Side-chain swaps in an antibody Fv modelled against a carrier domain-containing protein

Target, a carrier domain-containing protein: MTVDVSALQEKIRDIIEQELELEPGELTGSGHFIDEYDADSLSLITILARIEKELGVAVPQDELPNMPNLDGVYAVVTKVAGREPQNA

Starting antibody Fv: VH: QVQLQQSGPRLVRPSQTLSLTCAISGDSISSTIKIHSWIRQSPSRGLEWLGRTAYLGFTLNDYAVSVKSRITVNPDTSRNQFTLQLNSVTPEDTALYYCARMDFERDGLNWYFAYWGQGTLVTVSS VL: QSALTQPASVSGSPGQSITISCTGTSSDIGSDQFVSWYQQHPDKAPKVLLYEGSKRRSGVSSRFSGSKSGNTASLTISGLQAEDQADYHCSSLGSGGMYVFGGGTKLTVL

A model of the two together, with the target as the first chain:
Amino acid sequence: MTVDVSALQEKIRDIIEQELELEPGELTGSGHFIDEYDADSLSLITILARIEKELGVAVPQDELPNMPNLDGVYAVVTKVAGREPQNA
Amino acid sequence: QVQLQQSGPRLVRPSQTLSLTCAISGDSISSTIKIHSWIRQSPSRGLEWLGRTAYLGFTLNDYAVSVKSRITVNPDTSRNQFTLQLNSVTPEDTALYYCARMDFERDGLNWYFAYWGQGTLVTVSS
Amino acid sequence: QSALTQPASVSGSPGQSITISCTGTSSDIGSDQFVSWYQQHPDKAPKVLLYEGSKRRSGVSSRFSGSKSGNTASLTISGLQAEDQADYHCSSLGSGGMYVFGGGTKLTVL
């Protein structure tokens, strides 16, 4: 079972762009969701919930600090998705 | 079992600060994505959401427009509690104050207040 | 004024069905996703009955059902019982991430 990283990242970007109401090209890998895009607590929670539901992953609480920007989300979600293939 | 226990004074004079504490037992304030709010109730306004504190690897607070200039909600992870401070109160702030918690569930968003404190009736009068 | 409009009171007899409405703007209640209904007995904190407009919380009787049409959500209680006498509140997530409640409806069972 192989995780298609490119498809995963495309879905993540789409979710974040929709919830933060960003135009194409606005969202960068290092752009801090709060500082650059004025994200509030509910938009961030909604992003997390959509990622978990639409991508079929569960993000551990201790990984949340590692997800302040798109690159952080990519890294955590890719890591978590790779762990689940054995028994999930 | 998650339980919310409120404490604080029941009488506050006009122009003073109303301060209430909500202690959480059975779970950590920061153990999962949880939203902790203050909600008040009066005969004239019904239930009124005042503000929340959320933990997402860092703390974010949001406040109702009606009280935004006067309110602070502070989490205290070391004591597993959160507080309400409402400055410059008037008799219009007399209400039954509740703390409440919204739990995020793995399979979807459950946008409802699942746990409530017992309520604290606060009277603002001279 | 409450962002969501509910009737101030409704009444019914045991065994009847009643419906409580909750109406607001599209920004306050246009989506089912955030609509919840609470029951509140005297001197008690509210207790959630329904979420996402129509989903029942575990342990809530199937006599409670919810629906939504446009910007109006509805709570229906069938087979009214004396213990249903309580206040009922709707809630939703409004603009700017602000939770909003209806003004509440007092249900009297006669």
């Amino acid at each position: 079972m192989t995780v298609d990283v490119s498809a995963l990242q495309e879905k993540i970007r789409d979710i974040i762009e929709q919830e933060l109401e960003l135009e194409p090209g606005e969202l960068t890998g290092s752009g801090h969701f709060i500082d650059e895009y004025d994200a509030d607590s509910l938009s961030l929670i909604t992003i997390l919930a959509r990622i978990e539901k639409e991508l079929g992953v569960a993000v551990p609480q201790d990984e949340l600090p590692n997800m302040p920007n798109l690159d952080g989300v990519y890294a955590v979600v890719t890591k978590v998705a790779g762990r689940e293939p054995q028994n999930a | 079992q998650v339980q919310l226990q409120q404490s604080g004074p029941r009488l506050v004079r006009p122009s003073q600060t109303l301060s209430l504490t909500c202690a959480i037992s059975g779970d950590s304030i920061s153990s999962t994505i949880k939203i902790h709010s203050w909600i008040r109730q009066s005969p004239s306004r019904g239930l009124e959401w005042l503000g929340r504190t959320a933990y997402l690897g860092f703390t974010l607070n949001d406040y109702a427009v009606s009280v935004k200039s006067r309110i602070t909600v502070n989490p205290d992870t070391s004591r597993n509690q959160f507080t309400l401070q409402l400055n410059s109160v008037t008799p219009e702030d007399t209400a039954l104050y509740y703390c409440a918690r919204m739990d995020f569930e793995r399979d979807g968003l459950n946008w409802y207040f699942a746990y409530w404190g017992q309520g604290t009736l606060v009277t603002v009068s001279s | 004024q409450s962002a969501l409009t509910q009737p101030a009171s409704v009444s019914g007899s045991p065994g009847q069905s009643i419906t409580i409405s909750c109406t607001g703007t599209s920004s306050d209640i246009g989506s089912d996703q955030f609509v919840s209904w609470y029951q509140q007995h005297p001197d008690k904190a509210p207790k959630v009955l329904l979420y996402e407009g129509s989903k029942r919380r575990s342990g809530v009787s199937s006599r409670f059902s919810g629906s939504k049409s446009g910007n109006t959500a509805s709570l229906t209680i069938s087979g009214l019982q004396a213990e249903d006498q309580a206040d009922y509140h709707c809630s939703s997530l409004g603009s700017g991430g602000m939770y909003v409640f209806g003004g509440g409806t007092k249900l009297t069972v006669l």

The site centred on a largely hydrophobic target helix bearing S41, L42, L44, I45, L48 and A49, preceded by an acidic loop containing D38 and D40. Binder residues carry the prefix H: (heavy chain) or L: (light chain) and are numbered sequentially along each chain; target residues have no prefix. Initially, H:I33, H:I35, H:L56, H:F104 and H:W111 surrounded I45, while H:R52 and H:D62 hydrogen-bonded to S41 and L:L93 rested against L42. All structures and effects on binding were computed, not measured.

The first design made the swap H:L60T in CDR-H2, where leucine lay against I34, D40 and S41. The predicted effect was that binding became neither stronger nor weaker. Threonine only grazed S41, and H:W111 lost contact with I45, suggesting that the leucine's packing was dispensable. The starting design remained the running best.

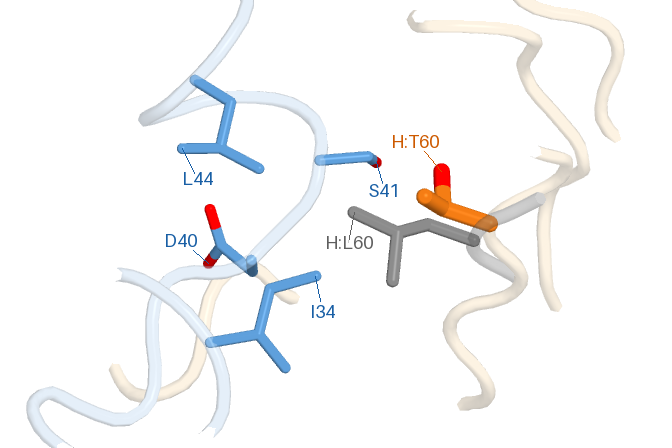
H:L60T, with the old side chain in gray, the new one in orange and target residues I34, D40, S41 and L44 in blue. The close-ups each come from a single predicted structure, whose polar contacts are dashed; the discussion ignores those that don't recur across predictions.

Design 2 introduced L:G97H in CDR-L3, where glycine scarcely reached L42. This swap raised the predicted affinity, and the design became the running best. Histidine hydrogen-bonded to D40 and packed against D40, L42 and S43. Elsewhere, H:R52 gained a salt bridge to D40, H:L56 exchanged S41 for L64 and H:F58 reached P65, although H:W111 left I45. The ring probably filled unused space while giving the acidic loop a polar partner.

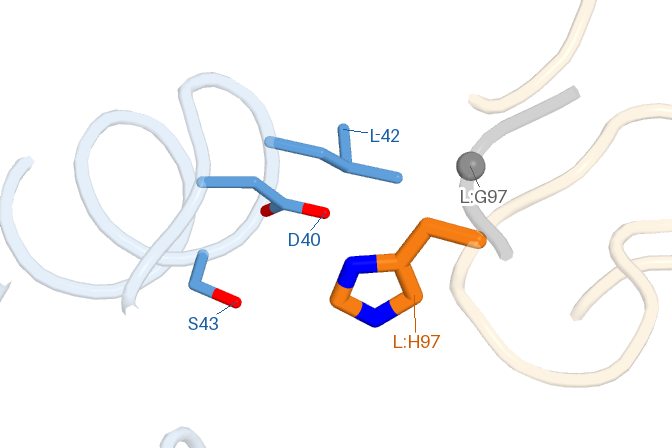
L:G97H beside target residues D40, L42 and S43.

Design 3 carried L:Q33D, at a CDR-L1 position with no persistent target contact. Predicted target engagement was comparable to that of the running best. Aspartate also stayed clear of the target, which may explain why its charge mattered little. H:I33 gained contact with Q61 and H:L56 with S41, without evident benefit, and the swap was not kept.

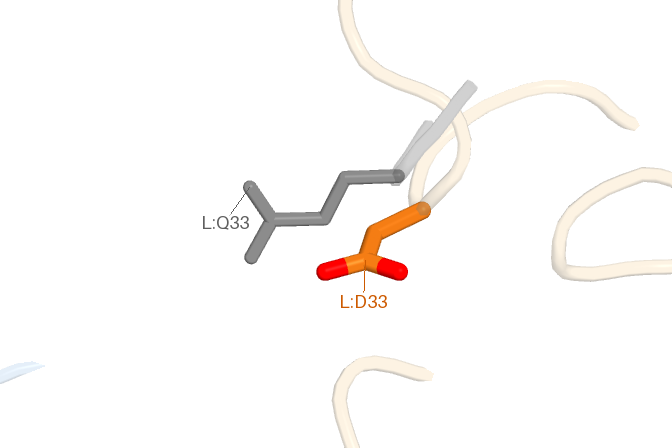
L:Q33D, with no target residue near enough to be drawn.

Design 4 combined H:L56V, H:L60P and H:F104Y. H:L56 had touched L44, I45 and L64; H:L60 had touched I34, D40 and S41; and H:F104, in CDR-H3, had touched I45. With these swaps introduced, the modelled binder was neither tighter nor weaker. Valine made no lasting contact, proline kept only I34, and tyrosine lay on A49. New hydrogen bonds from H:R106 to K53 and H:W111 to T46 may have offset the lost packing, but the individual effects could not be separated. None of the swaps was retained.

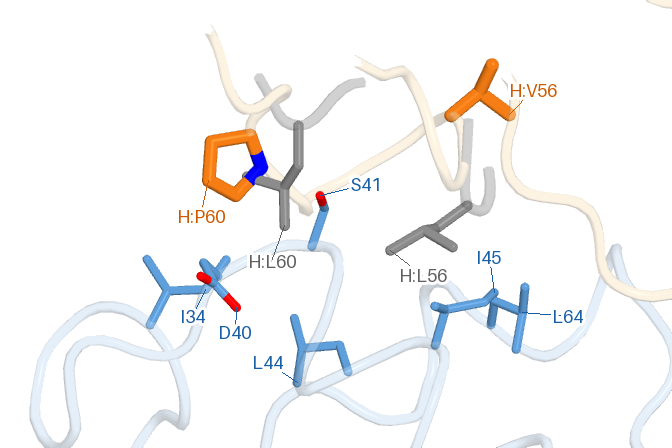
H:L56V and H:L60P with target residues I34, D40, S41, L44, I45 and L64.

Design 5 made the swap L:H97Y, replacing the histidine that hydrogen-bonded to D40 and touched L42 and S43. The change was predicted to hurt binding. Tyrosine covered the same residues but hydrogen-bonded to the backbone of E19 instead of to D40, and H:R106 gained a salt bridge to E52. The bond to D40 thus appeared to matter beyond the mere presence of a ring, and histidine stayed.

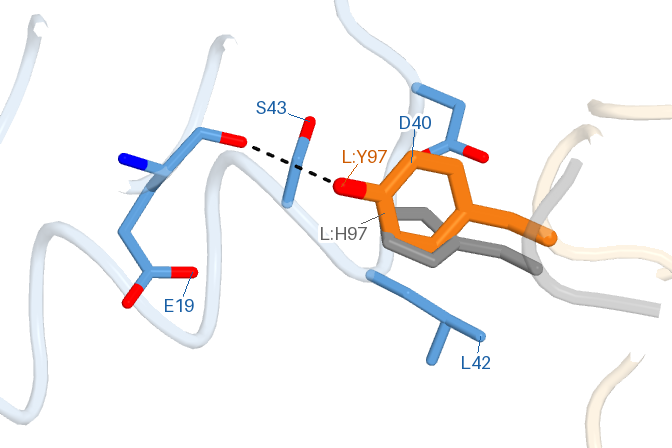
L:H97Y among target residues E19, D40, L42 and S43.

Design 6 placed H:L109P in CDR-H3, where leucine rested on T46 and A49. The variant was computed to bind about as strongly as the running best. Proline had no stable contact with the target, and H:L56 and H:F58 lost L64 and P65, respectively. The contacts did not explain why these losses were tolerated. Leucine was kept.

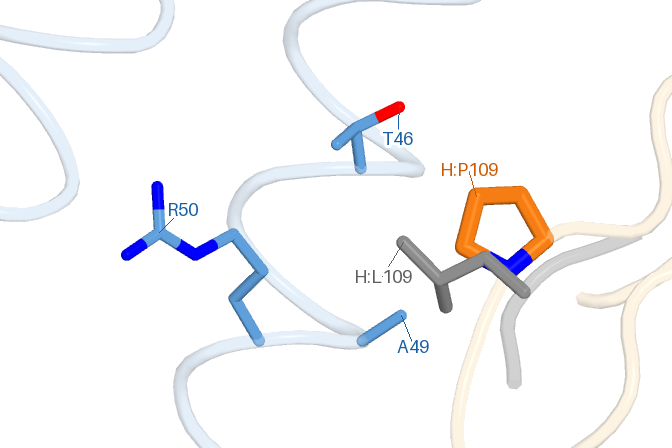
H:L109P near target residues T46, A49 and R50.

Design 7 brought together H:R106L, H:D107P and L:G96R. H:R106 had lacked a consistent partner, H:D107 had formed a backbone hydrogen bond with K53, and L:G96 had only brushed D40. The combination was predicted to give stronger binding, and all three swaps entered the running best. H:L106 packed against L48 and A49, and H:P107 against A49, E52 and K53, whereas L:R96 still only brushed D40. CDR-H2 regained the contact of H:L56 with S41 but gave up L64 and P65. Wider nonpolar coverage of the helix was a plausible cause, though no swap was tested alone.

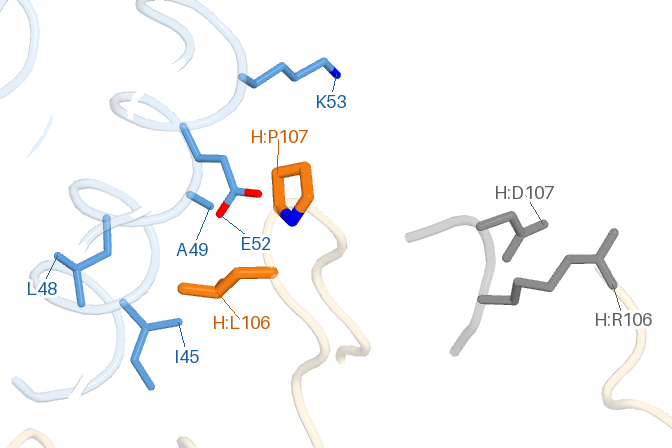
H:D107P and H:R106L with target residues I45, L48, A49, E52 and K53, the old binder superimposed on the new pose.

Design 8 introduced H:R52T in CDR-H2. The arginine had formed a salt bridge with D40, hydrogen-bonded to S41 and leaned on L42. This swap lowered the predicted affinity and was dropped. Threonine made only glancing contact with S41, and H:F58 exchanged I34 for P65. The short, neutral side chain apparently could not replace arginine's reach and charge, even though H:D62 no longer sat close to the like-charged D40.

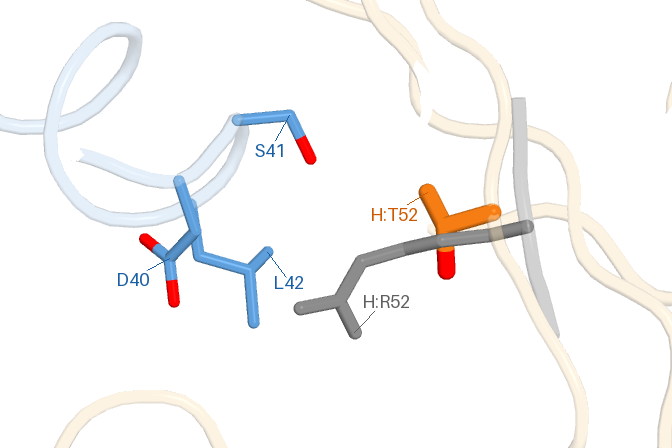
H:R52T beside target residues D40, S41 and L42.

Design 9 replaced the same arginine, with its links to D40, S41 and L42, through H:R52M. Modelled target engagement was greatly reduced relative to the running best. Methionine kept only the packing against L42, the binder shifted on the target, and H:L56, H:L106 and H:W111 lost S41, A49 and L42, respectively. Both replacements pointed to a need for arginine's polar interactions, and the shift may explain the larger penalty here. Arginine was retained.

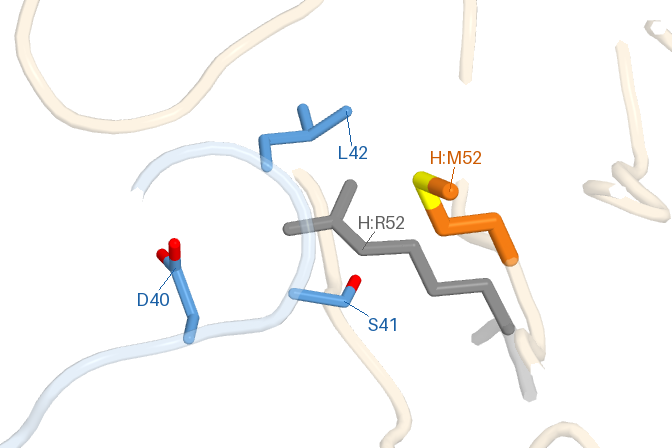
H:R52M beside target residues D40, S41 and L42.

Design 10 carried H:A54Q, at a CDR-H2 alanine that lay just within reach of S41. Once glutamine was introduced, the Fv became a much weaker binder in the prediction. The new side chain pressed against S41 and hydrogen-bonded to its backbone, but the salt bridge from H:R52 to D40 disappeared, as did the packing of H:L56 on S41 and L44. Glutamine probably crowded out more valuable interactions, and it was discarded.

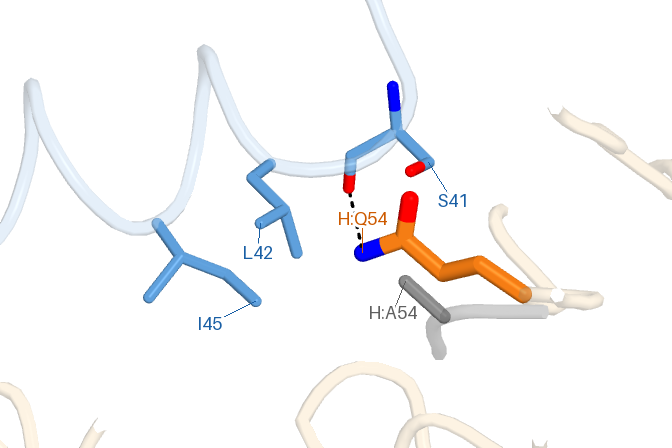
H:A54Q with target residues S41, L42 and I45.

Design 11 made the swap H:S31V in CDR-H1, where serine grazed Q61. It did not appreciably change predicted binding. Valine was just as marginal a contact, although neighbouring H:T32 gained a backbone hydrogen bond with Q61. The position seemed too peripheral for this change to matter, and serine stayed.

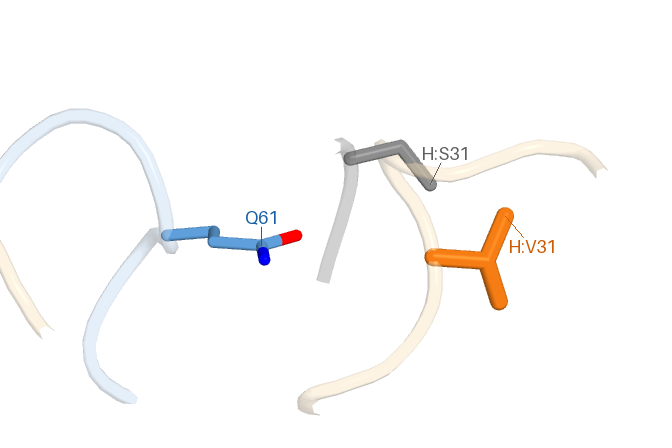
H:S31V near target residue Q61, the old binder superimposed on the new pose.

Design 12 returned to the alanine bordering S41 with H:A54S. This variant was expected to bind about as strongly as the running best. Serine hydrogen-bonded to S41 while H:D62 lost its own bond to that residue, plausibly an even trade. Taken with the glutamine result, this suggested that the position had room for a polar group only if it was small. Alanine was kept.

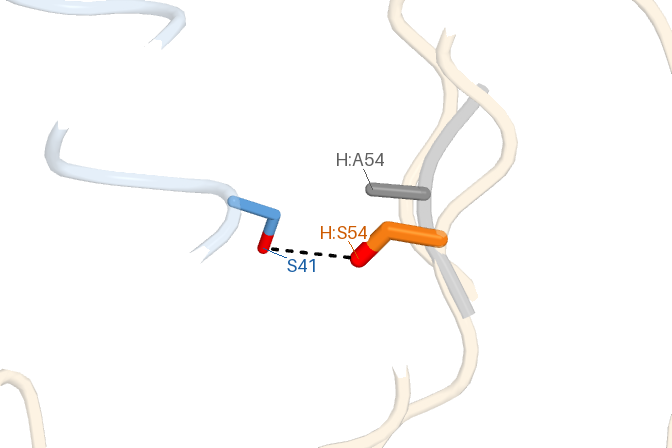
H:A54S beside target residue S41.

Design 13 introduced H:G57W in CDR-H2, where glycine lightly touched L64 and P65. The predicted effect was weaker binding. Tryptophan packed against L44, L64 and P65 with no loss elsewhere, so the contacts did not account for the result. The loop may have depended on glycine's small size or backbone freedom. The running best was unchanged.

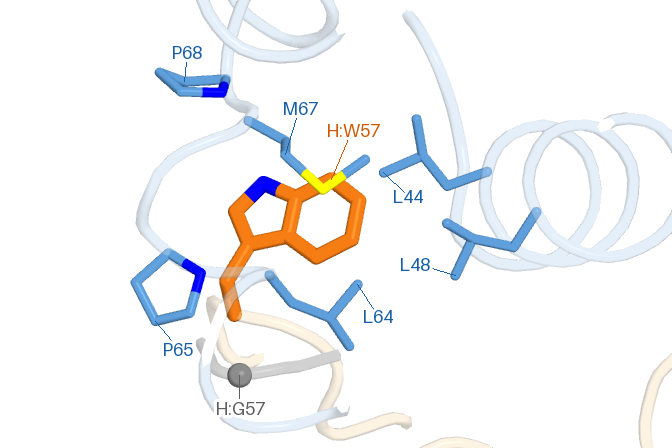
H:G57W among target residues L44, L48, L64, P65, M67 and P68.

Design 14 carried H:W111F in CDR-H3, where tryptophan lay against L42. The swap raised the computed affinity, giving a new running best. Phenylalanine preserved that contact, while H:L56 reached L64 and H:F58 reached both L64 and P65. Because the gains arose in another loop, the smaller ring may have let the Fv settle more closely onto the target.

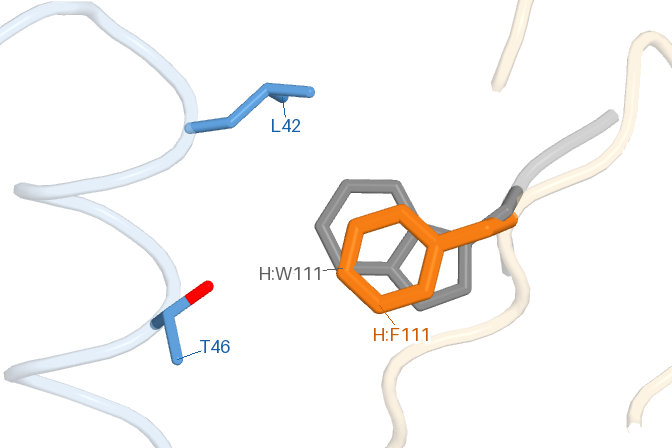
H:W111F with target residues L42 and T46.

Design 15 applied H:L109P to this new background, in which the leucine still rested on T46 and A49. Predicted target engagement was reduced relative to the running best. Proline held A49 but lost T46, and H:I33 gained a backbone hydrogen bond with Q61. The same swap had been neutral in design 6, and the contacts alone did not explain the difference. A loop that now contained H:P107 may have been less able to accept another proline. Leucine was retained.

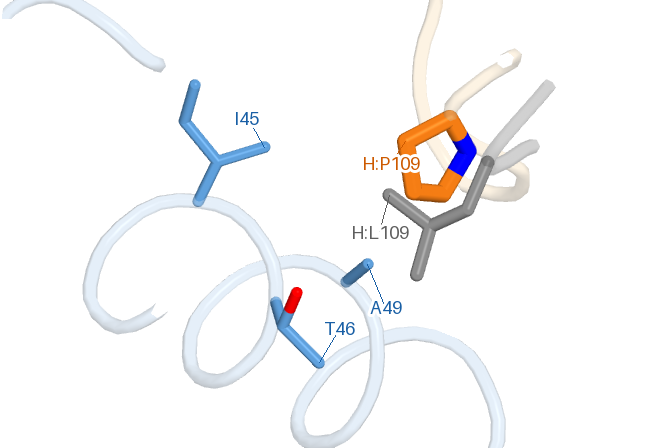
H:L109P near target residues I45, T46 and A49.

The overall best was design 14: VH: QVQLQQSGPRLVRPSQTLSLTCAISGDSISSTIKIHSWIRQSPSRGLEWLGRTAYLGFTLNDYAVSVKSRITVNPDTSRNQFTLQLNSVTPEDTALYYCARMDFELPGLNFYFAYWGQGTLVTVSS VL: QSALTQPASVSGSPGQSITISCTGTSSDIGSDQFVSWYQQHPDKAPKVLLYEGSKRRSGVSSRFSGSKSGNTASLTISGLQAEDQADYHCSSLGSRHMYVFGGGTKLTVL

It carried L:G97H, H:R106L, H:D107P, L:G96R and H:W111F and was predicted to bind far better than the starting Fv, with a confidently modelled interface. In this complex, L:R96 formed a salt bridge with D38, and L:H97 hydrogen-bonded to S43 as well as D40.

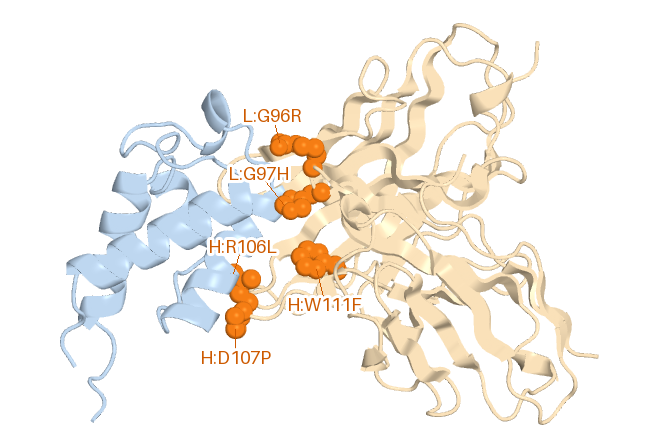
The whole final complex, with the target in pale blue, the binder in pale orange and side chains that differ from the start as orange spheres.

For this target, the predictions favored polar partners at the acidic loop and hydrophobic cover along the adjoining helix. The clearest preferences were arginine at H:52, engaging D40 and S41, and histidine at L:97, hydrogen-bonding to D40. Nonpolar H:I33, H:I35, H:L56, H:F58, H:F104 and H:L109 covered the helix and the patch at L64 and P65, and phenylalanine suited H:111, against L42, better than tryptophan did. H:L106 and H:P107 farther along the helix, with L:R96 at the acidic loop, were supported only as a group. H:31, H:60 and L:33 tolerated the swaps tried. The predictions disfavored removing the arginine at H:52, tyrosine at L:97, bulky side chains at H:54 or H:57, and proline at H:109 once CDR-H3 had been remodelled.